# Designing a minibinder against a Maritimibacter DUF309 protein

The target is a DUF309 domain-containing protein from Maritimibacter.

Target sequence: MTLPPHIPGQNARPPEGSIPTGVNEGKRLFAKGYFWEAHEAWEPVWMDLEEDSAERALVQGMIQIANARLKLVMGRAKAAARIAEIAERHLSDAGSLDGADWARREMESLMADVGKKGAV

Starting binder: MLTKEEVRKIGRELYSQIKSAIDNENVEGAEKLLKQLKKLYEKANDKYVEETYGQLSEQLESFKS

A model of the two together, with the target as the first chain:
């Protein structure tokens, strides 16, 4: 990814279709601070998963973790905290899946960060 | 009257339109389309469409804050 991370309202979105899709692709984007793009990478994965499945709940939680991180970058700590609570609920619905460890670690980190900024 | 497949096709089309509205910061348009999606899932009682509605509702509320 050679473009800067997309921050809604601040810069242009990447070209349509330029974001690779997949669970691992979204994780790579997330690790580099590309939170909007991570959401976009995970969204087709979520769309294709079966309703009422733990896997779908997991990916939905991951999307909301990215959305909360995006709000933090935008300086919107209250919104980030609300989204983080939504993400946590989805991860709880997902339960103990293989592959959920990444999301749980990121959830814990996010809650710590929103607690610091939300305390103001 | 509508098959499961047709309901889900309409739901995905509404999903795309609502995502576009949110991406363009058109809150009023997104809210109108979200109401249509809600009517679809309630009428069809389809879990996939219900989850699609819930996810978009979360996204719209997040955008508004």
């Amino acid at each position: 990814m050679t473009l800067p991370p997309h921050i809604p309202g601040q810069n242009a979105r990447p070209p349509e279709g330029s974001i690779p899709t997949g669970v691992n692709e979204g994780k790579r984007l997330f690790a580099k601070g590309y939170f909007w793009e991570a959401h976009e990478a995970w969204e087709p994965v979520w769309m294709d998963l079966e309703e009422d499945s733990a896997e779908r709940a997991l990916v939905q939680g991951m999307i909301q973790i990215a959305n909360a991180r995006l709000k933090l970058v935008m300086g919107r700590a209250k919104a980030a905290a609300r989204i983080a609570e939504i993400a946590e609920r989805h991860l709880s619905d997902a339960g103990s899946l293989d592959g959920a460890d990444w999301a749980r670690r990121e959830m814990e980190s996010l809650m710590a960060d929103v607690g610091k900024k939300g305390a103001v | 009257m509508l098959t499961k497949e047709e309901v889900r096709k309409i739901g995905r089309e509404l999903y795309s339109q609502i995502k576009s509205a949110i991406d363009n910061e058109n809150v009023e348009g997104a809210e109108k389309l979200l109401k249509q999606l809600k009517k679809l899932y309630e009428k069809a009682n389809d879990k996939y469409v219900e989850e699609t509605y819930g996810q978009l509702s979360e996204q719209l509320e997040s955008f508004k804050s």

All structures and binding effects described here are computational predictions, and none was measured experimentally.

## The edges of the binding surface

The first design adds Y48R and F63V to the starting binder, which is the initial baseline, or best design so far. It is predicted to be the weaker binder. Tyr48, on the binder's third helix, hydrogen-bonds to the backbone of target Met47 and rests against target Glu51 and Arg56. Arginine keeps that bond, reaches the backbone of target Leu49 and forms a salt bridge with target Glu51, but it also puts positive charge beside target Arg56. Repulsion may offset the gains, although F63V could contribute too, even if binder residue 63 only grazes the target. Neither mutation is kept.

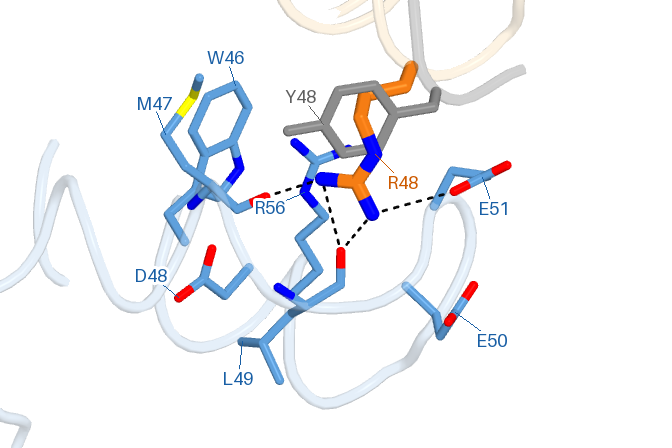
Y48R near target Met47, Leu49, Glu51 and Arg56, with the old side chain in gray, the new one in orange and target residues in blue. In every panel, a dashed line is a polar contact in that particular model; the text follows the consensus of the predictions, so the two can differ.

Together, Y15F, Q59R and S65D strengthen the predicted interaction. On the binder's first helix, Phe15 gives up the tyrosine's hydrogen bond to target Glu43 but still lies against Glu43 and Met47. On the third helix, Gln59 merely touches target His39, whereas Arg59 also hydrogen-bonds to it and forms salt bridges with target Glu40 and Glu43. At the binder's C-terminus, Asp65 loses the serine's hydrogen bond to target Arg82 and sits loosely near a basic patch. Better charge matching is a plausible explanation, though no single mutation can be credited. All three enter the baseline.

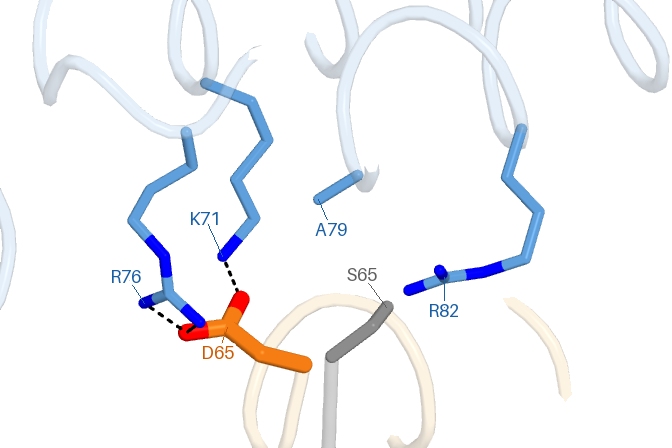
S65D beside target Lys71, Arg76, Ala79 and Arg82.

## Polar contacts and aromatic packing

If E51D is made, predicted recognition of the target deteriorates sharply. Binder Glu51, on the third helix, forms a salt bridge with target Arg56 and a hydrogen bond to the backbone of target Asp52. Aspartate has the same charge but is one methylene shorter, and the complex can no longer be modelled with confidence. Reach probably matters here, and the glutamate stays.

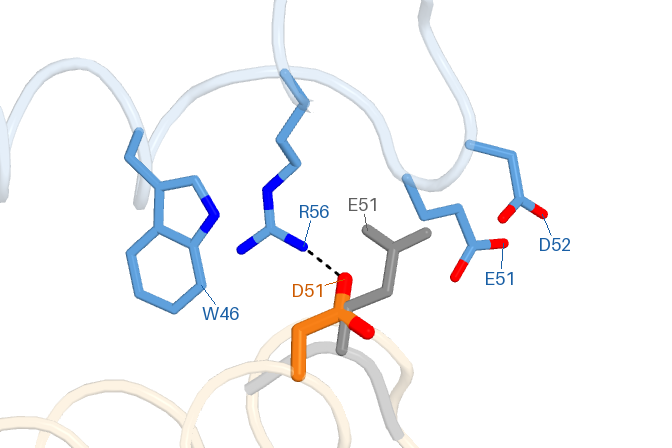
E51D with target Trp46, Glu51, Asp52 and Arg56.

Carrying E58H and D65Y, the binder is expected to bind far worse than the baseline. Binder Glu58, further along the third helix, hydrogen-bonds to target Gln60, Gln64 and His90, a network that a histidine ring may be unable to reproduce. Tyr65 meanwhile removes an acid from the vicinity of the target's basic patch. No reliable binding mode emerges to separate the two effects, and both mutations are dropped.

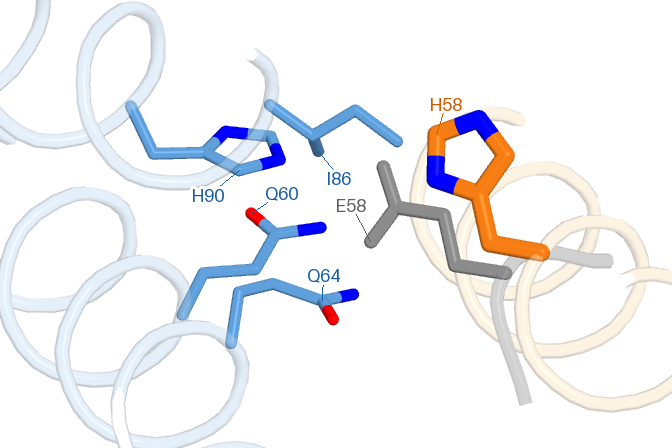
E58H among target Gln60, Gln64, Ile86 and His90.

Predicted affinity after Y48W and E51Y stands far below that of the baseline. Binder Trp48 preserves the bond to the backbone of target Met47 and packs against Met47 and Arg56. Binder Tyr51 touches target Glu51 and Asp52, but the salt bridge to Arg56 and the backbone bond to Asp52 disappear, as does the bond from binder Glu58 to target Gln60. Aromatic packing seems a poor exchange for these polar contacts, and the pair is discarded.

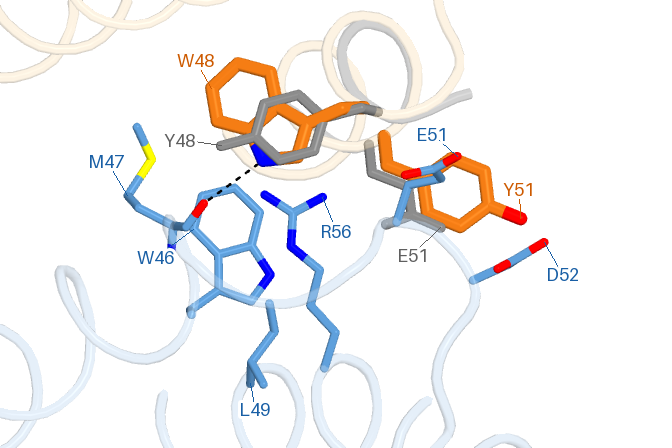
Y48W and E51Y against target Met47, Glu51, Asp52 and Arg56.

With the reversion F15Y, the modelled binder ends up binding about as well as before. The restored hydroxyl hydrogen-bonds to target Glu43 again, while the ring keeps its contacts with target Glu43 and Met47. A hydrogen bond can bring little benefit when both partners must give up water to form it. The result suggests that the earlier three-mutation gain came mainly from positions 59 and 65. Phe15 remains in the baseline.

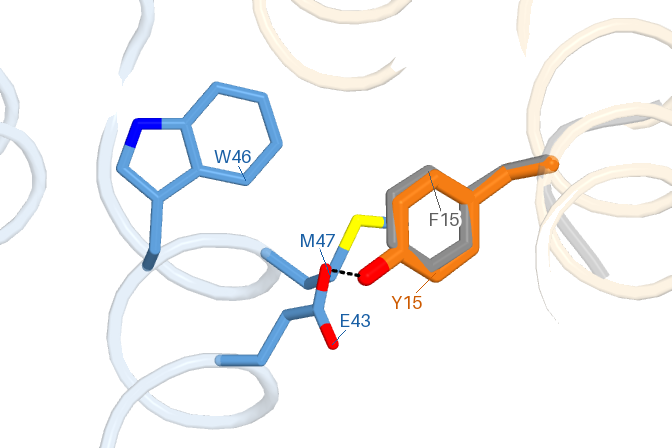
F15Y next to target Glu43, Trp46 and Met47.

Built from the same baseline, the N24L variant is the weaker binder in the prediction. Asn24, at the end of the binder's first helix, hydrogen-bonds to Arg13 in a target loop. Leucine is similar in size but has no polar group, and it scarcely reaches the arginine. This site appears to prefer a hydrogen-bonding partner, so Asn24 is retained.

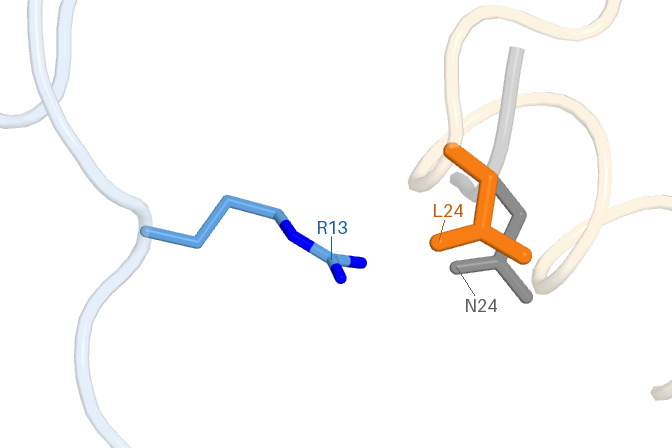
N24L beside target Arg13.

The combination of Y48K and R59E greatly weakens the computed interaction. Binder Lys48 bonds to the backbone of target Met47 and Leu49 and still lies against target Glu51 and Arg56. Binder Glu59 keeps a hydrogen bond to target His39, but loses the salt bridges to Glu40 and Glu43 and brings its own negative charge close to Glu43. The charge reversal is a likely cause, though the lysine may share responsibility. The baseline is unchanged.

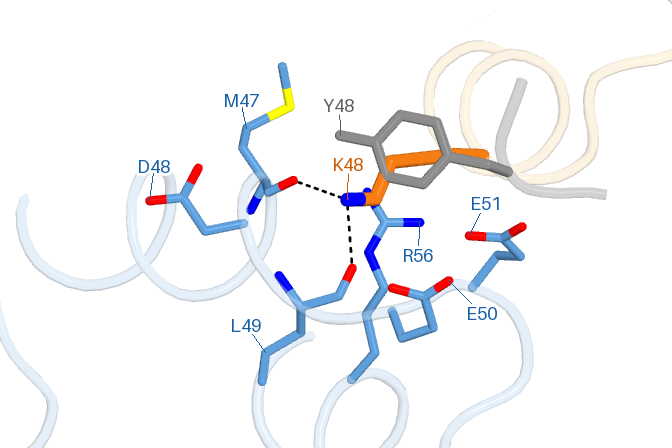
Y48K near target Met47, Leu49, Glu51 and Arg56.

## The middle of the third helix and its neighbors

When Q55L is made, predicted recognition improves greatly. Binder Gln55 lies against target Trp46 and Gln60 without hydrogen-bonding to either. Leucine keeps these contacts and extends them to target Glu43, while binder Glu51 now also packs against Trp46. The likely lesson is that a polar amide with no bonding partner is costly to bury, whereas leucine suits the nonpolar surface of a tryptophan. Leu55 joins the baseline.

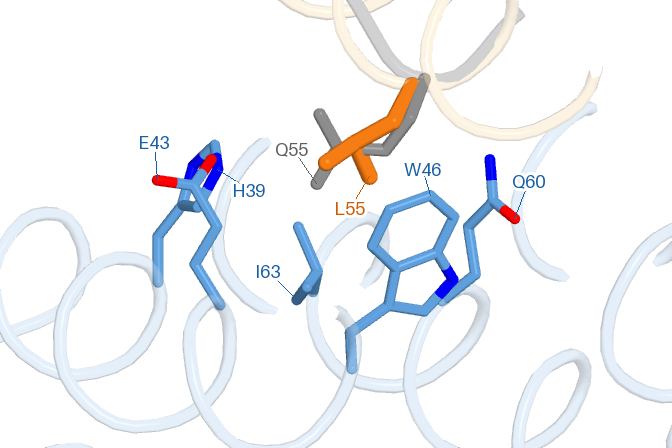
Q55L among target His39, Glu43, Trp46, Gln60 and Ile63.

With R12F and E58T, the binder is predicted to bind much worse than this new baseline. Arg12, on the binder's first helix, normally rests on target Met47. Phenylalanine might seem a reasonable partner for methionine, but the accompanying Thr58 is probably too short to span target Gln60, Gln64 and His90. The model finds no dependable placement for the binder, so the effect of Phe12 itself is unknown. Neither mutation is adopted.

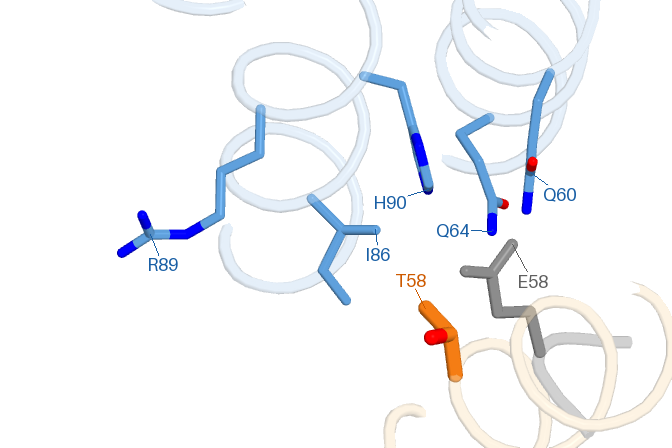
E58T with target Gln60, Gln64, Ile86, Arg89 and His90.

Computed affinity after E51Q falls below that of the baseline. Binder Gln51 keeps the glutamate's length, its packing on target Trp46 and its bond to the backbone of target Asp52. It even replaces an unfavorable charge pairing with Asp52 by a hydrogen bond. However, the salt bridge to target Arg56 becomes a neutral hydrogen bond. The loss is milder than with aspartate, which suggests that length preserves the fit while charge adds strength. Glu51 stays.

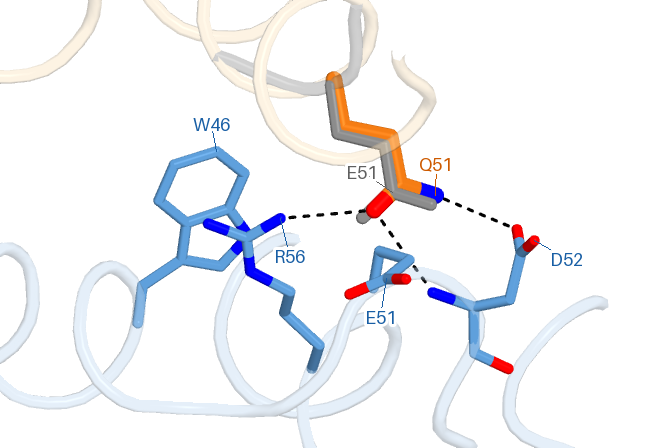
E51Q with target Trp46, Glu51, Asp52 and Arg56.

As for S62F, the binder ends up binding far worse in the model. Ser62, late in the binder's third helix, makes a hydrogen bond involving the backbone with target Lys71. Phenylalanine instead packs against target Pro8, Trp36, Asn67, Leu70, Lys71 and Met74, but the whole binder shifts. Binder Arg12 leaves target Met47, and binder Asn24 loses its bond to target Arg13. The ring apparently finds room at the expense of contacts elsewhere, and it is not kept.

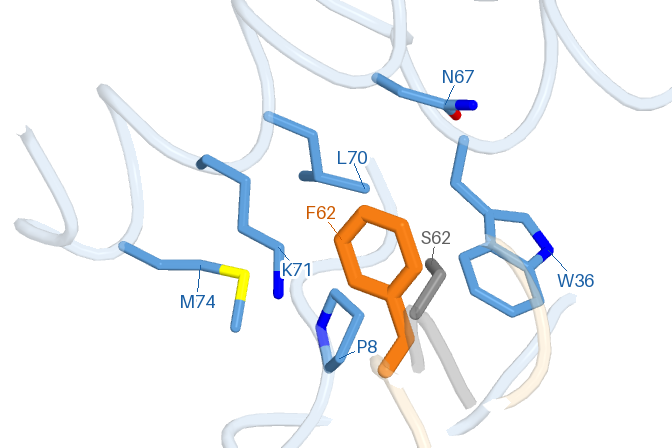
S62F with the old binder laid onto the new pose, near target Pro8, Trp36, Asn67, Leu70, Lys71 and Met74.

The E58Y variant is predicted to be a much weaker binder than the baseline. Besides its hydrogen bonds, binder Glu58 packs against target Gln64, Ile86 and His90. Tyrosine offers a hydroxyl, but on a bulky, neutral ring that probably cannot serve the same partners as a carboxylate. The binder's position becomes uncertain, and the mutation is set aside.

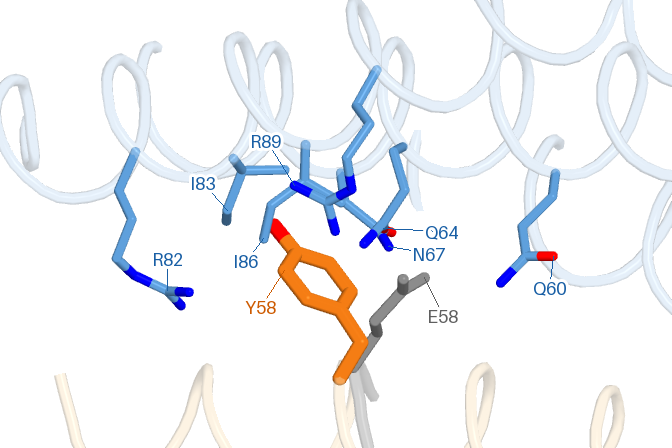
The E58Y variant laid onto the earlier design's pose, with target Gln60, Gln64, Arg82, Ile86 and Arg89.

On its own, E51Y severely weakens the predicted interaction. This time binder Tyr48 is intact, so the loss belongs to position 51. There is no trustworthy complex to inspect, but tyrosine lacks both the slender shape and the charge with which glutamate engages target Asp52 and Arg56. The baseline keeps Glu51.

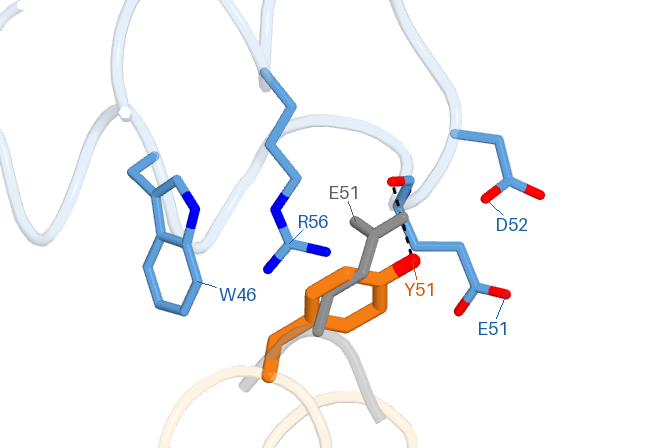
E51Y beside target Trp46, Glu51, Asp52 and Arg56.

Should E58N be made, recognition is expected to decline steeply. Asparagine is small and able to hydrogen-bond, yet it too leaves the binder without a well-defined placement. Taken with histidine, threonine and tyrosine, it suggests that polarity alone does not satisfy target Gln60, Gln64 and His90. Glutamate is retained, although these designs cannot say whether its reach or its charge matters more.

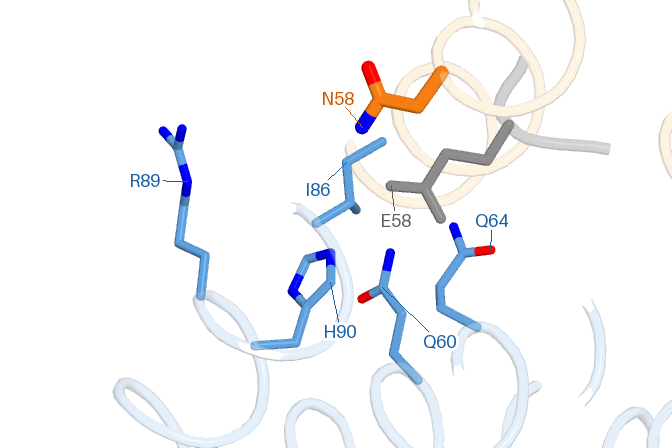
E58N among target Gln60, Gln64, Ile86, Arg89 and His90.

## The charged patches and the ends of the third helix

Carrying K19L and R59K, the modelled binder binds far worse than the baseline. Binder Lys19, on the first helix, and Arg59, on the third, both form salt bridges with target Glu40 and Glu43. Leucine removes one positive charge, and lysine keeps the other but lacks arginine's broad hydrogen-bonding group. No convincing complex is obtained, so their contributions remain unresolved and both are dropped.

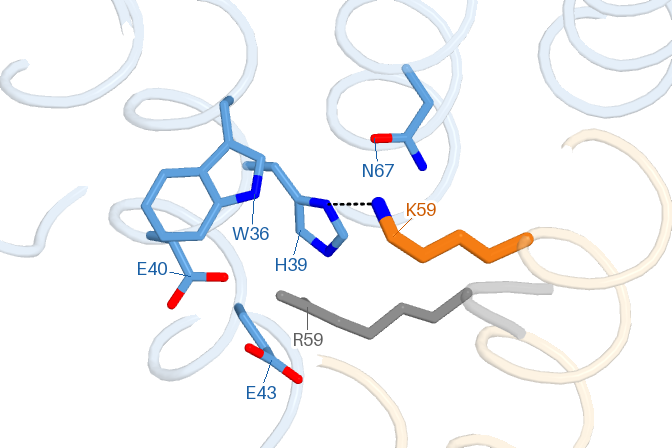
R59K near target Trp36, His39, Glu40, Glu43 and Asn67.

Affinity after D65K is predicted to stand below that of the baseline. In the current baseline, binder Asp65 forms a salt bridge with target Arg82, touches Ala79 and makes a hydrogen bond involving the backbone with Arg76. Lysine only rests against Arg76. This basic corner of the target evidently suits a negative charge better than a positive one, and Asp65 stays.

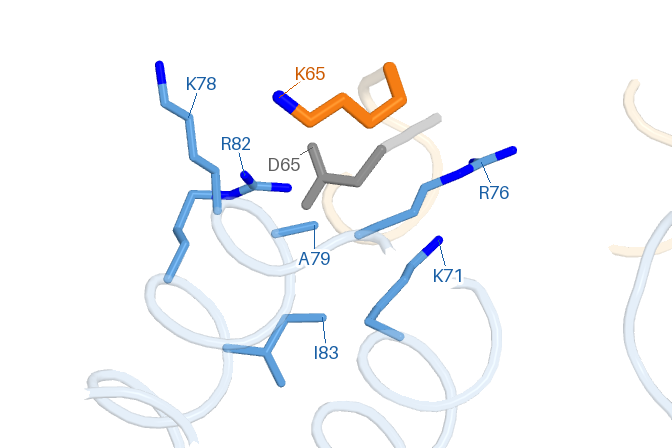
D65K among target Lys71, Arg76, Lys78, Ala79 and Arg82.

With K19G and G54D, the binder ends up with much poorer predicted binding. Glycine at binder position 19 abandons the salt bridges to target Glu40 and Glu43, and may also loosen the first helix. Binder Asp54, like the glycine it replaces, hardly contacts target Gln60. Packing by binder Glu51, Leu55 and Glu58 thins as well. The missing lysine is a likely cause but is not tested alone, and the baseline stands.

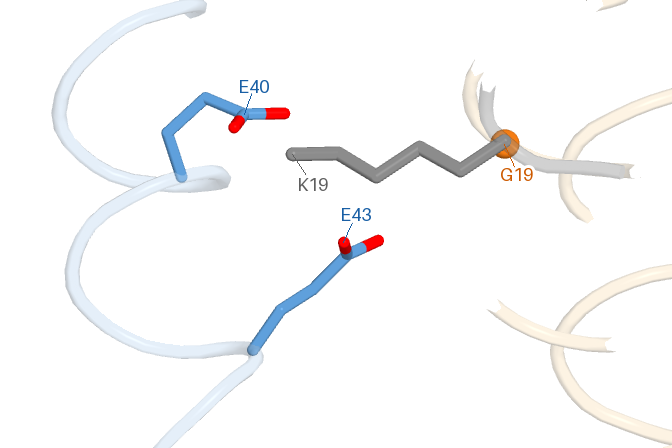
K19G opposite target Glu40 and Glu43.

The variant combining K47Q and S62N is predicted to be the stronger binder. Early in the binder's third helix, Gln47 keeps the lysine's contact with target Glu51 and also touches target Asp52. Binder Asn62 preserves the link to target Lys71, adds hydrogen bonds to target Gln64 and Arg82, and packs against Ile83. Unlike phenylalanine, the compact amide seems to fill this space without displacing the binder. It makes the more visible change, but the gain belongs to the pair, and both are kept.

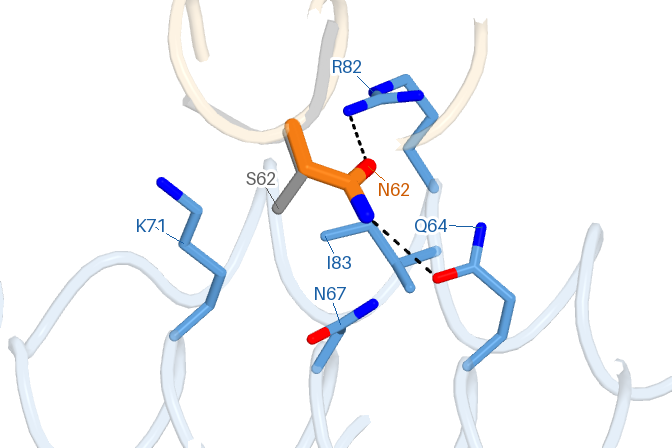
S62N among target Gln64, Asn67, Lys71, Arg82 and Ile83.

## What the target asks of a binder

That design is the best overall. It carries Y15F, K47Q, Q55L, Q59R, S62N and S65D, has a confidently modelled interface and is predicted to bind far better than the starting binder.

Final binder: MLTKEEVRKIGRELFSQIKSAIDNENVEGAEKLLKQLKKLYEKANDQYVEETYGLLSERLENFKD

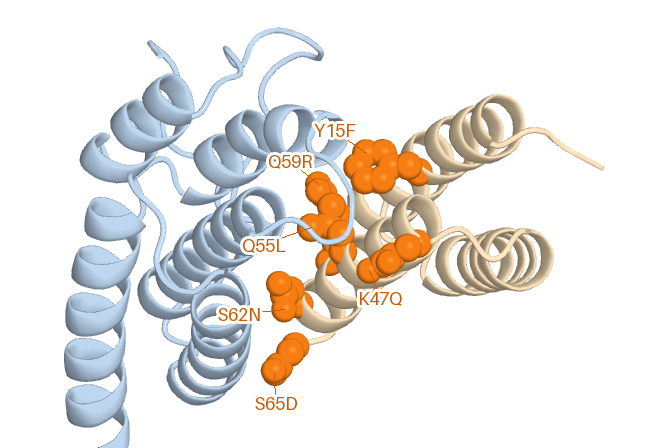
The whole final complex, with the target in pale blue, the binder in pale orange and side chains that differ from the start as orange spheres.

The predictions favor a hydrophobic leucine at binder position 55, against target Trp46, flanked by two glutamates. Binder Glu51 pairs with target Arg56, and binder Glu58 bonds to target Gln60, Gln64 and His90. Every design that replaces either glutamate is predicted to bind worse.

Around this core, the predictions favor matched charges: binder Lys19 and Arg59 facing target Glu40 and Glu43, and binder Asp65 facing target Arg82. Asparagine suits binder positions 24 and 62, the latter tested together with Gln47. Position 15 accepts phenylalanine or tyrosine, and Tyr48 is the prudent choice, although its replacements are only tested alongside other mutations.

The changes to avoid, on these predictions, are shortening or neutralizing the two glutamates, placing bulky rings at binder positions 51, 58 or 62, and setting like charges against the target's acidic or basic patches.